The target was a bacterial DUF488 family protein.

Target sequence: MADEDVVGEDVADLGTTAEKTASDVSGGRSTVRIKRAYEQAQESDGYRVLVDRLWPRGVSKERAALDEWMKAIAPTPELRKWWGHDAERMSEFAHRYCAELDGNPAVDELSGIIARHPTVTLVYAAKDPKVNHAEILREYMAEHMYDTEPGCVDVGK

Starting minibinder: MSKKEIKESIKTIEEMIKLVDELANEYKSKKLLEKVEKIAEERLTAEEMKTVRGVVKKYVKKMMEAKSEEEFQKARRELRKRLKRRKIALKVEL

Here is the predicted structure of the unmutated complex.
Amino acid sequence: MADEDVVGEDVADLGTTAEKTASDVSGGRSTVRIKRAYEQAQESDGYRVLVDRLWPRGVSKERAALDEWMKAIAPTPELRKWWGHDAERMSEFAHRYCAELDGNPAVDELSGIIARHPTVTLVYAAKDPKVNHAEILREYMAEHMYDTEPGCVDVGK
Amino acid sequence: MSKKEIKESIKTIEEMIKLVDELANEYKSKKLLEKVEKIAEERLTAEEMKTVRGVVKKYVKKMMEAKSEEEFQKARRELRKRLKRRKIALKVEL
């Protein structure tokens, strides 16, 4: 049972959304965070996965300290262009990105990574910690991995 | 929508997903299909939820009009997917 859902939890709604989302996911099994590629990598980030299609400008391989670059999980170029990083379109963008994820084999790959590591950090370049695809992906993975539809994948189907 | 309204909408969508899951074993149950549509119309009243209400109405109709178990389950699974996507979008807004 998810007693961890109440882990000193959700302690503070004070930091950036990235830090708070780490707490939100820890109630399950693994902690999944988001973090900008331009912030200093820390050992506490655990397994670091870049989820952008393009490499962040000006970030060296050493500074990025990535364990994996998963281009295939990023929104398609067509969807990203339509979105234009427009905050007013964020809700519709979330719908469309989730629709892409529902058919994307990379989701299974990311699920395996999350299952194997206590902490996974989704690394992204976008400036706004609340208006970006990594936030949507983090929430998608939380829902995807712990969905309990009867006769569904997670119960051995 | 306020945070309270968002949380209530998430809860309502979760309830609807449970009913849609019950339909997996209740081919064309009028009772369950009407309940799903009624919950959406009565509890997802915010203007921001207009698209969700429309999606529910569309797929309930498709399930009622299905001519085979296969058509029924396809529509049911699609409604379930659409509800999950909306739940995710609402959670991101929190």

Every structure and outcome below is a computed prediction, and none was tested in the lab.

## Step 1: Positions 81, 84 and 86

The binder took three mutations: K to L at position 81, K to T at 84 and R to K at 86. K81 had grazed the target's D102, K84 had formed a salt bridge with its D147, and R86 had hydrogen-bonded to its S91 and H95.

Predicted affinity after these mutations was sharply reduced, and no reliable pose emerged. Losing the salt bridge may have contributed, but no mutation was tested alone. The starting design remained the parent, the best design so far and the basis for the next step.

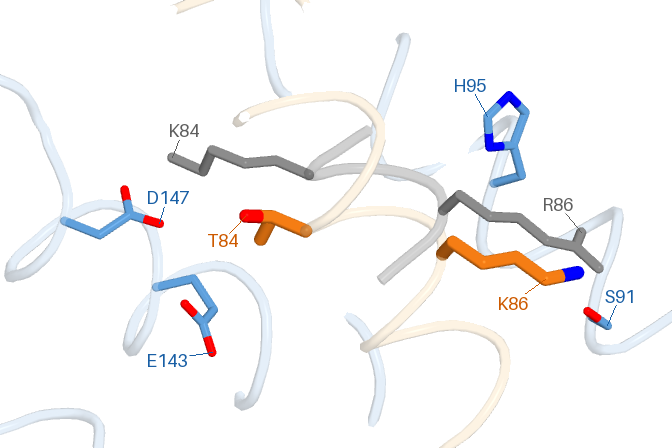
K to T at 84 and R to K at 86, with old side chains gray, new ones orange, and target S91, H95, E143 and D147 blue. Each close-up shows one of several predicted models, with close polar atoms joined by dashes; a bond that most other predictions lack is treated as absent in the text.

## Step 2: Positions 21, 84 and 94

Next came D to M at position 21, K to Y at 84 and L to E at 94. D21 had rested against target P150, near the like-charged E149. K84 had paired with target D147, and L94 had brushed target K130.

This variant was predicted to leave the binder far less able to bind, with no trustworthy placement. K84 was again a suspect, though the other mutations could also have mattered.

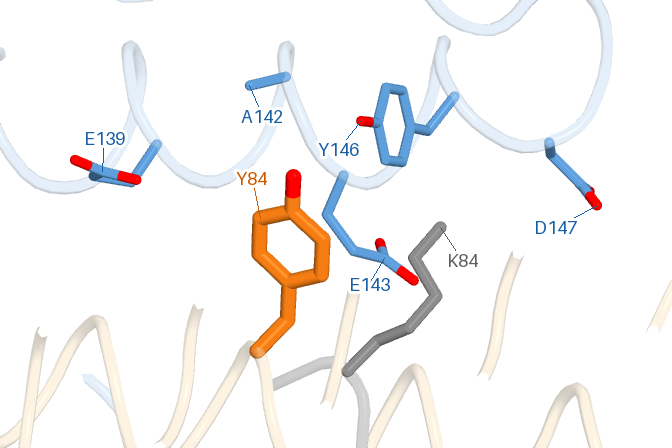
K to Y at 84, near target E143, Y146 and D147.

## Step 3: Glutamate at 91

The mutation was K to E at position 91, where the lysine had formed salt bridges with target E139 and E143.

With this mutation, the complex was expected to be far less stable, and its geometry was uncertain. The glutamate probably turned attraction to those acids into repulsion.

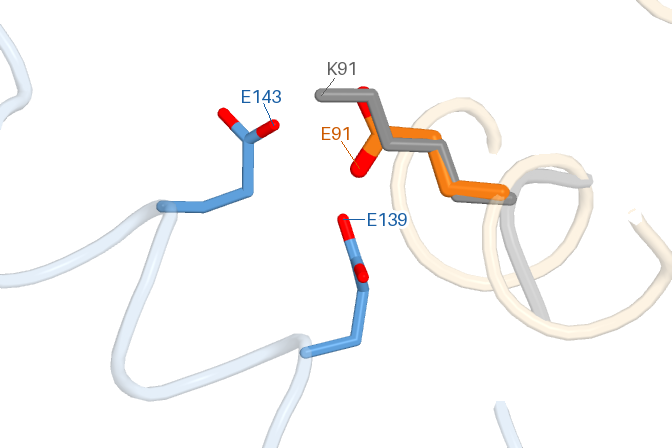
K to E at 91, overlaid on the parent's pose beside target E139 and E143.

## Step 4: Histidine at 91

K to H at position 91 replaced the same partner of target E139 and E143.

Computed affinity fell steeply, again without a dependable pose. Histidine is shorter than lysine and mostly neutral, so simply avoiding repulsion seemed insufficient here.

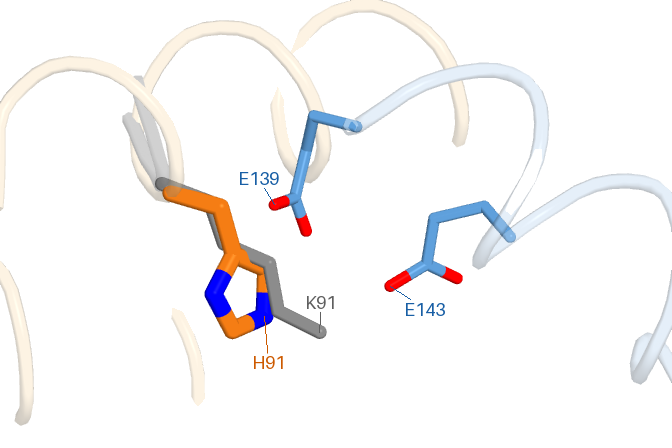
K to H at 91, overlaid on the parent's pose beside target E139 and E143.

## Step 5: Isoleucine at 92

V to I at position 92 enlarged a side chain nestled against target E135, I136 and E139.

The variant was predicted to be about as able to bind as the parent, which was kept. I92 still touched target E135 and I136 but exchanged E139 for M90, apparently an even trade.

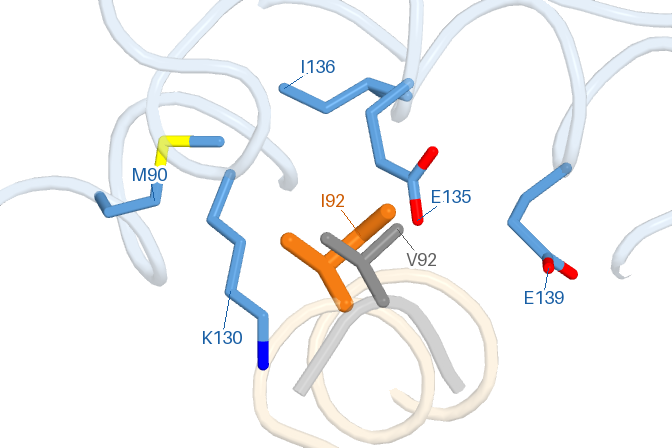
V to I at 92, among target M90, E135, I136 and E139.

## Step 6: Tyrosine at 88

I to Y at position 88 changed a residue seated among target C98, E139, Y140 and E143.

Once the binder carried this tyrosine, the modelled complex was much less stable and had no convincing arrangement. The large ring and its polar hydroxyl probably did not fit a space that suited isoleucine.

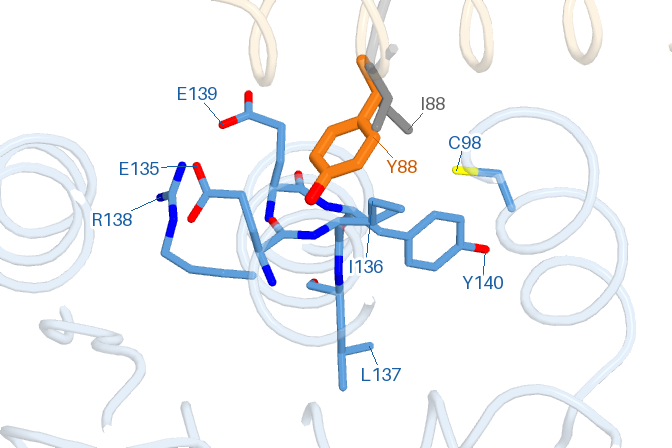
I to Y at 88, overlaid on the parent's pose near target C98, I136, E139 and Y140.

## Step 7: Positions 80, 87 and 89

This step combined R to E at position 80, K to A at 87 and A to P at 89. R80 and K87 had formed salt bridges with target D147 and E143, respectively, while A89 had skimmed target S91, A94 and H95.

Predicted affinity was greatly reduced, and the binder could not be placed reliably. Any of the three could have been responsible: a reversed charge, a deleted charge, or a proline, which tends to disrupt helices.

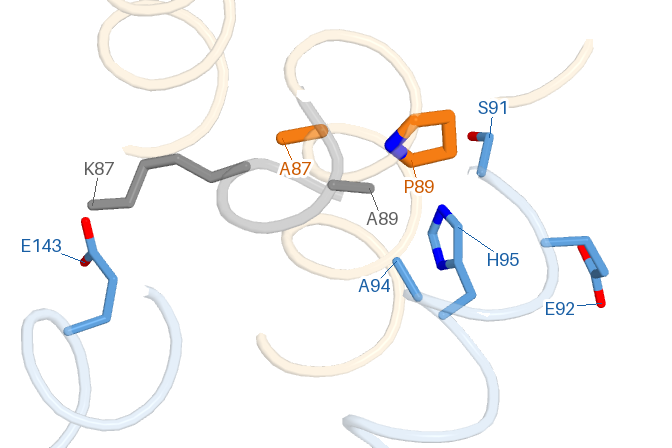
A to P at 89 and K to A at 87, overlaid on the parent's pose near target S91, A94, H95 and E143.

## Step 8: Positions 25, 85 and 93

The mutations were N to L at position 25, R to H at 85 and E to Q at 93. Only R85 had made steady contact, lying against target C98 and A99 and forming a salt bridge with D102.

This variant was predicted to be better able to bind, and it became the parent. H85 kept the packing, hydrogen-bonded to target H95 and D102, and leaned on H95, as did the binder's R82. L25 and Q93 made no lasting contact. The histidine's fit was a plausible explanation, although the gain belonged to the three mutations together.

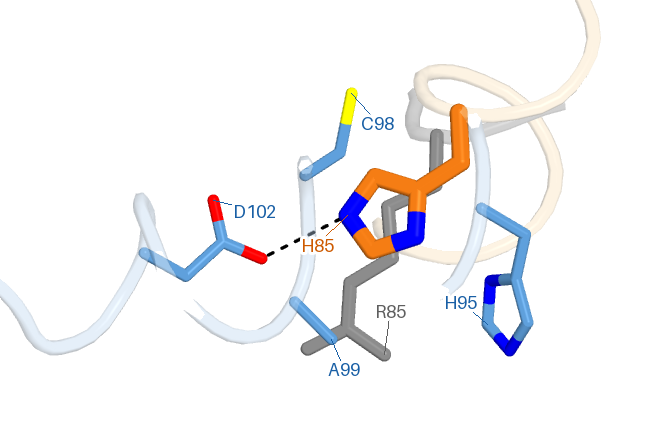
R to H at 85, with target H95, C98, A99 and D102.

## Step 9: Valine at 82

R to V at position 82 shortened the side chain now resting on target H95.

With valine there, the complex was expected to be about as stable as before, and the parent stayed. V82 made no steady contact, and binder H85 lost its hydrogen bond to target H95. Binder R86 gave up its bond to target S91 for packing on H95 and a salt bridge with E92, which may have compensated.

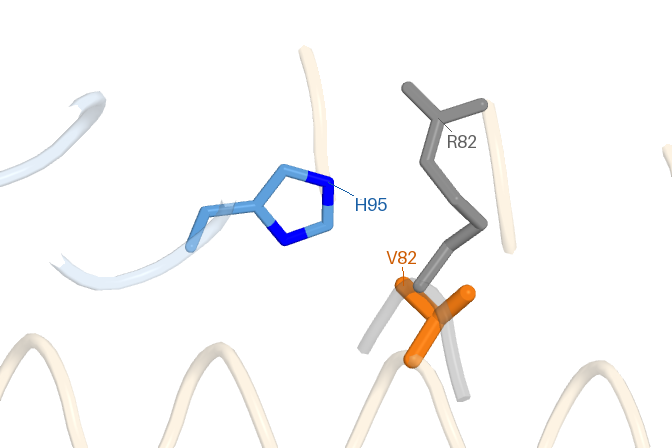
R to V at 82, beside target H95.

## Step 10: Tyrosine at 81

K to Y at position 81 replaced a lysine that had only just reached target D102.

Computed affinity dropped sharply. Y81 lay against target D102 and hydrogen-bonded to it, while binder R82 lost touch with target H95. These contacts did not explain so large a drop.

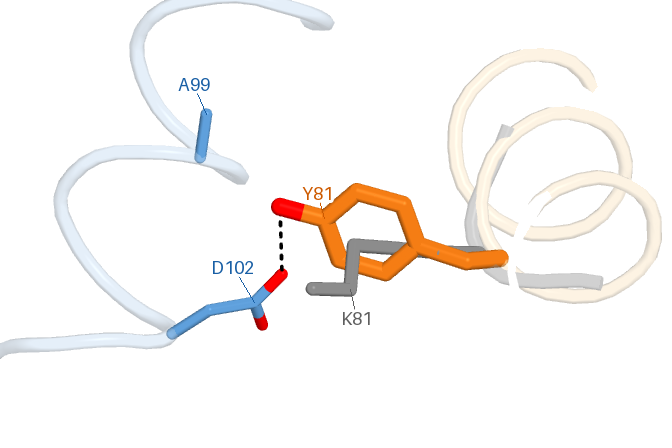
K to Y at 81, near target A99 and D102.

## Step 11: Alanine at 86

R to A at position 86 removed a side chain that had hydrogen-bonded to target S91.

The alanine variant was predicted to leave the binder better able to bind, and it became the new parent. A86 only grazed target H95. The pose shifted, and the binder's R82 and H85 lost their contacts with H95. Shedding a bulky side chain may have let the helix settle more comfortably, though the contacts alone did not account for the gain.

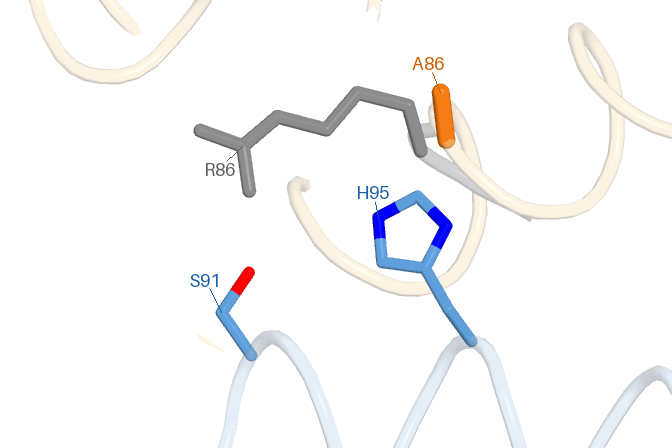
R to A at 86, near target S91 and H95.

## Step 12: Serine at 86

A to S at position 86 added a hydroxyl to the residue brushing target H95.

With serine in place, the modelled complex was about as stable as before, so alanine was retained. S86 hydrogen-bonded to target H95, perhaps gaining only enough to offset the bonds it gave up with water.

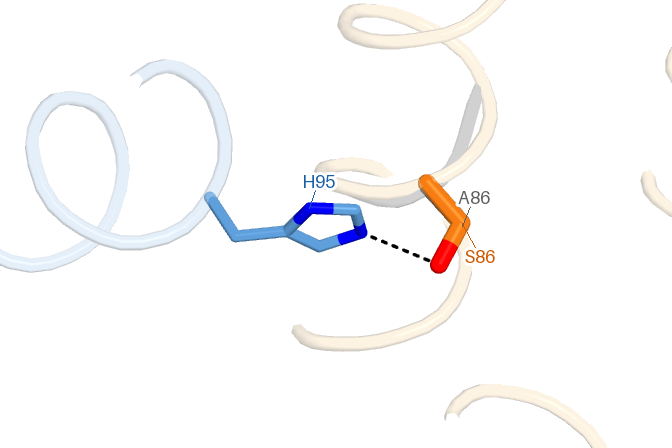
A to S at 86, beside target H95.

## Step 13: Positions 21, 76 and 81

This step made D to R at position 21, R to M at 76 and K to T at 81. In this parent, D21 and R76 had no steady contacts, and K81 lightly touched target D102.

Predicted affinity was reduced. R21 reached target P150, M76 made no lasting contact, and T81 still grazed target D102. Binder R80 lost its salt bridge with target D147 and its packing on E149, a possible indirect cost of the combination.

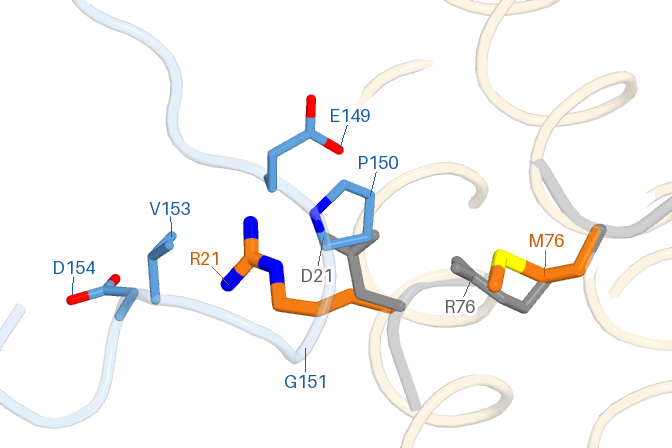
D to R at 21 and R to M at 76, near target E149 and P150.

## Step 14: Positions 76, 81 and 91

The mutations were R to I at position 76, K to Q at 81 and K to Y at 91. R76 had lacked a steady partner, K81 had skimmed target D102, and K91 had lain against target E139 while pairing with E143.

The variant was predicted to be far less able to bind. I76 stayed unengaged and Q81 hydrogen-bonded to target D102. Y91 still touched target E139 but could not form the salt bridge. The pose shifted, and binder R80 lost hold of target E149. Removing the charge at 91 was a likely contributor, consistent with steps 3 and 4.

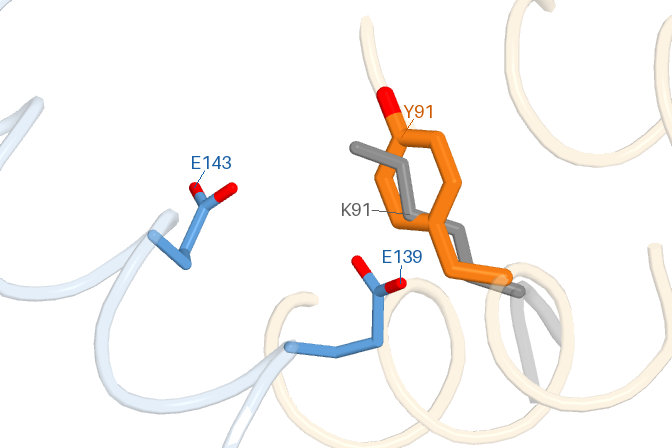
K to Y at 91, beside target E139 and E143.

## Step 15: Positions 81, 88 and 91

Here K to Q at position 81 joined I to Y at 88 and K to R at 91. K81 had brushed target D102, I88 had sat among target C98, E139, Y140 and E143, and K91 had engaged E139 and E143.

With these mutations, the complex was expected to be much less stable, and no clear pose emerged. Y88 was the leading suspect, having caused a similar result alone in step 6.

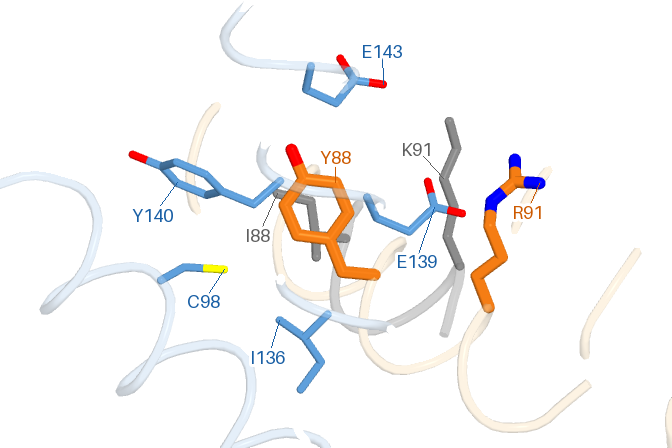
I to Y at 88 and K to R at 91, near target C98, E139, Y140 and E143.

## Step 16: Arginine at 91

K to R at position 91 was made alone, replacing the lysine that rested on target E139 and paired with E143.

Predicted affinity was essentially unchanged, and the parent was kept. R91 reproduced the lysine's contacts, suggesting that either positive side chain served and that arginine was unlikely to explain step 15.

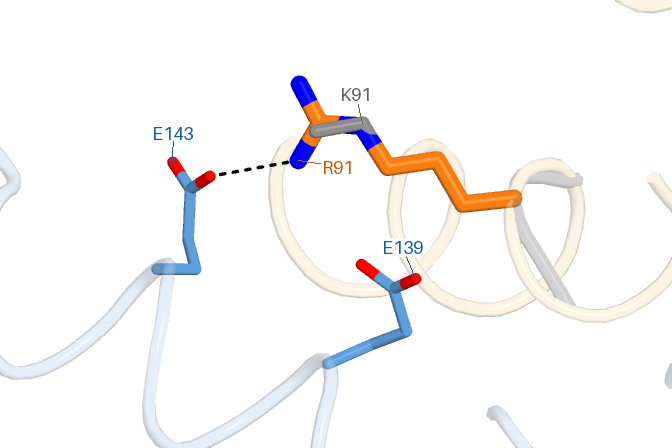
K to R at 91, beside target E139 and E143.

## The best design and what the target wanted

The design from step 11 ranked highest and was predicted to bind far better than the start. It carried N to L at position 25, R to H at 85, R to A at 86 and E to Q at 93.

Final sequence: MSKKEIKESIKTIEEMIKLVDELALEYKSKKLLEKVEKIAEERLTAEEMKTVRGVVKKYVKKMMEAKSEEEFQKARRELRKRLKHAKIALKVQL

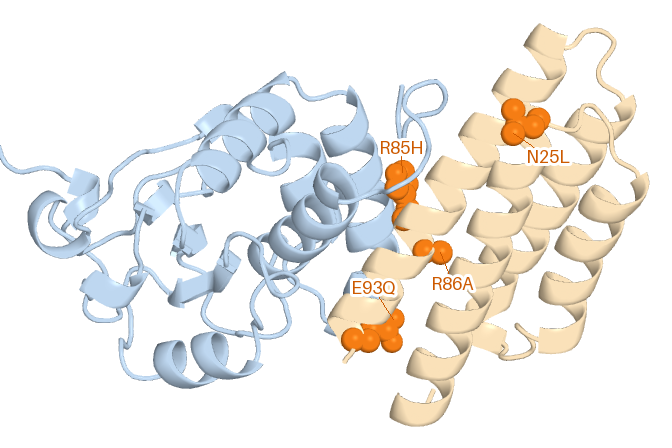
The final complex, with the target pale blue, the binder pale orange and side chains that differ from the start as orange spheres.

The predictions favored an interface carried by the binder's fourth helix, with branched hydrophobic side chains at 88 and 92. Isoleucine at 88 fitted against target C98 and Y140, and either valine or isoleucine at 92 suited the patch around target I136. Positive residues met the target's acids: R80 and K84 near D147, and K87 and K91 near E143. The evidence for charge was strongest at 91, where lysine and arginine both served, since the other three were changed only in combinations.

The predictions also favored a small residue, alanine or serine, at 86. Histidine at 85, facing target C98, A99 and D102, was favored as part of a triple mutation. They disfavored tyrosine at 81 or 88, loss of the positive charge at 91, and combinations that removed the other salt bridges or put proline in the binding helix.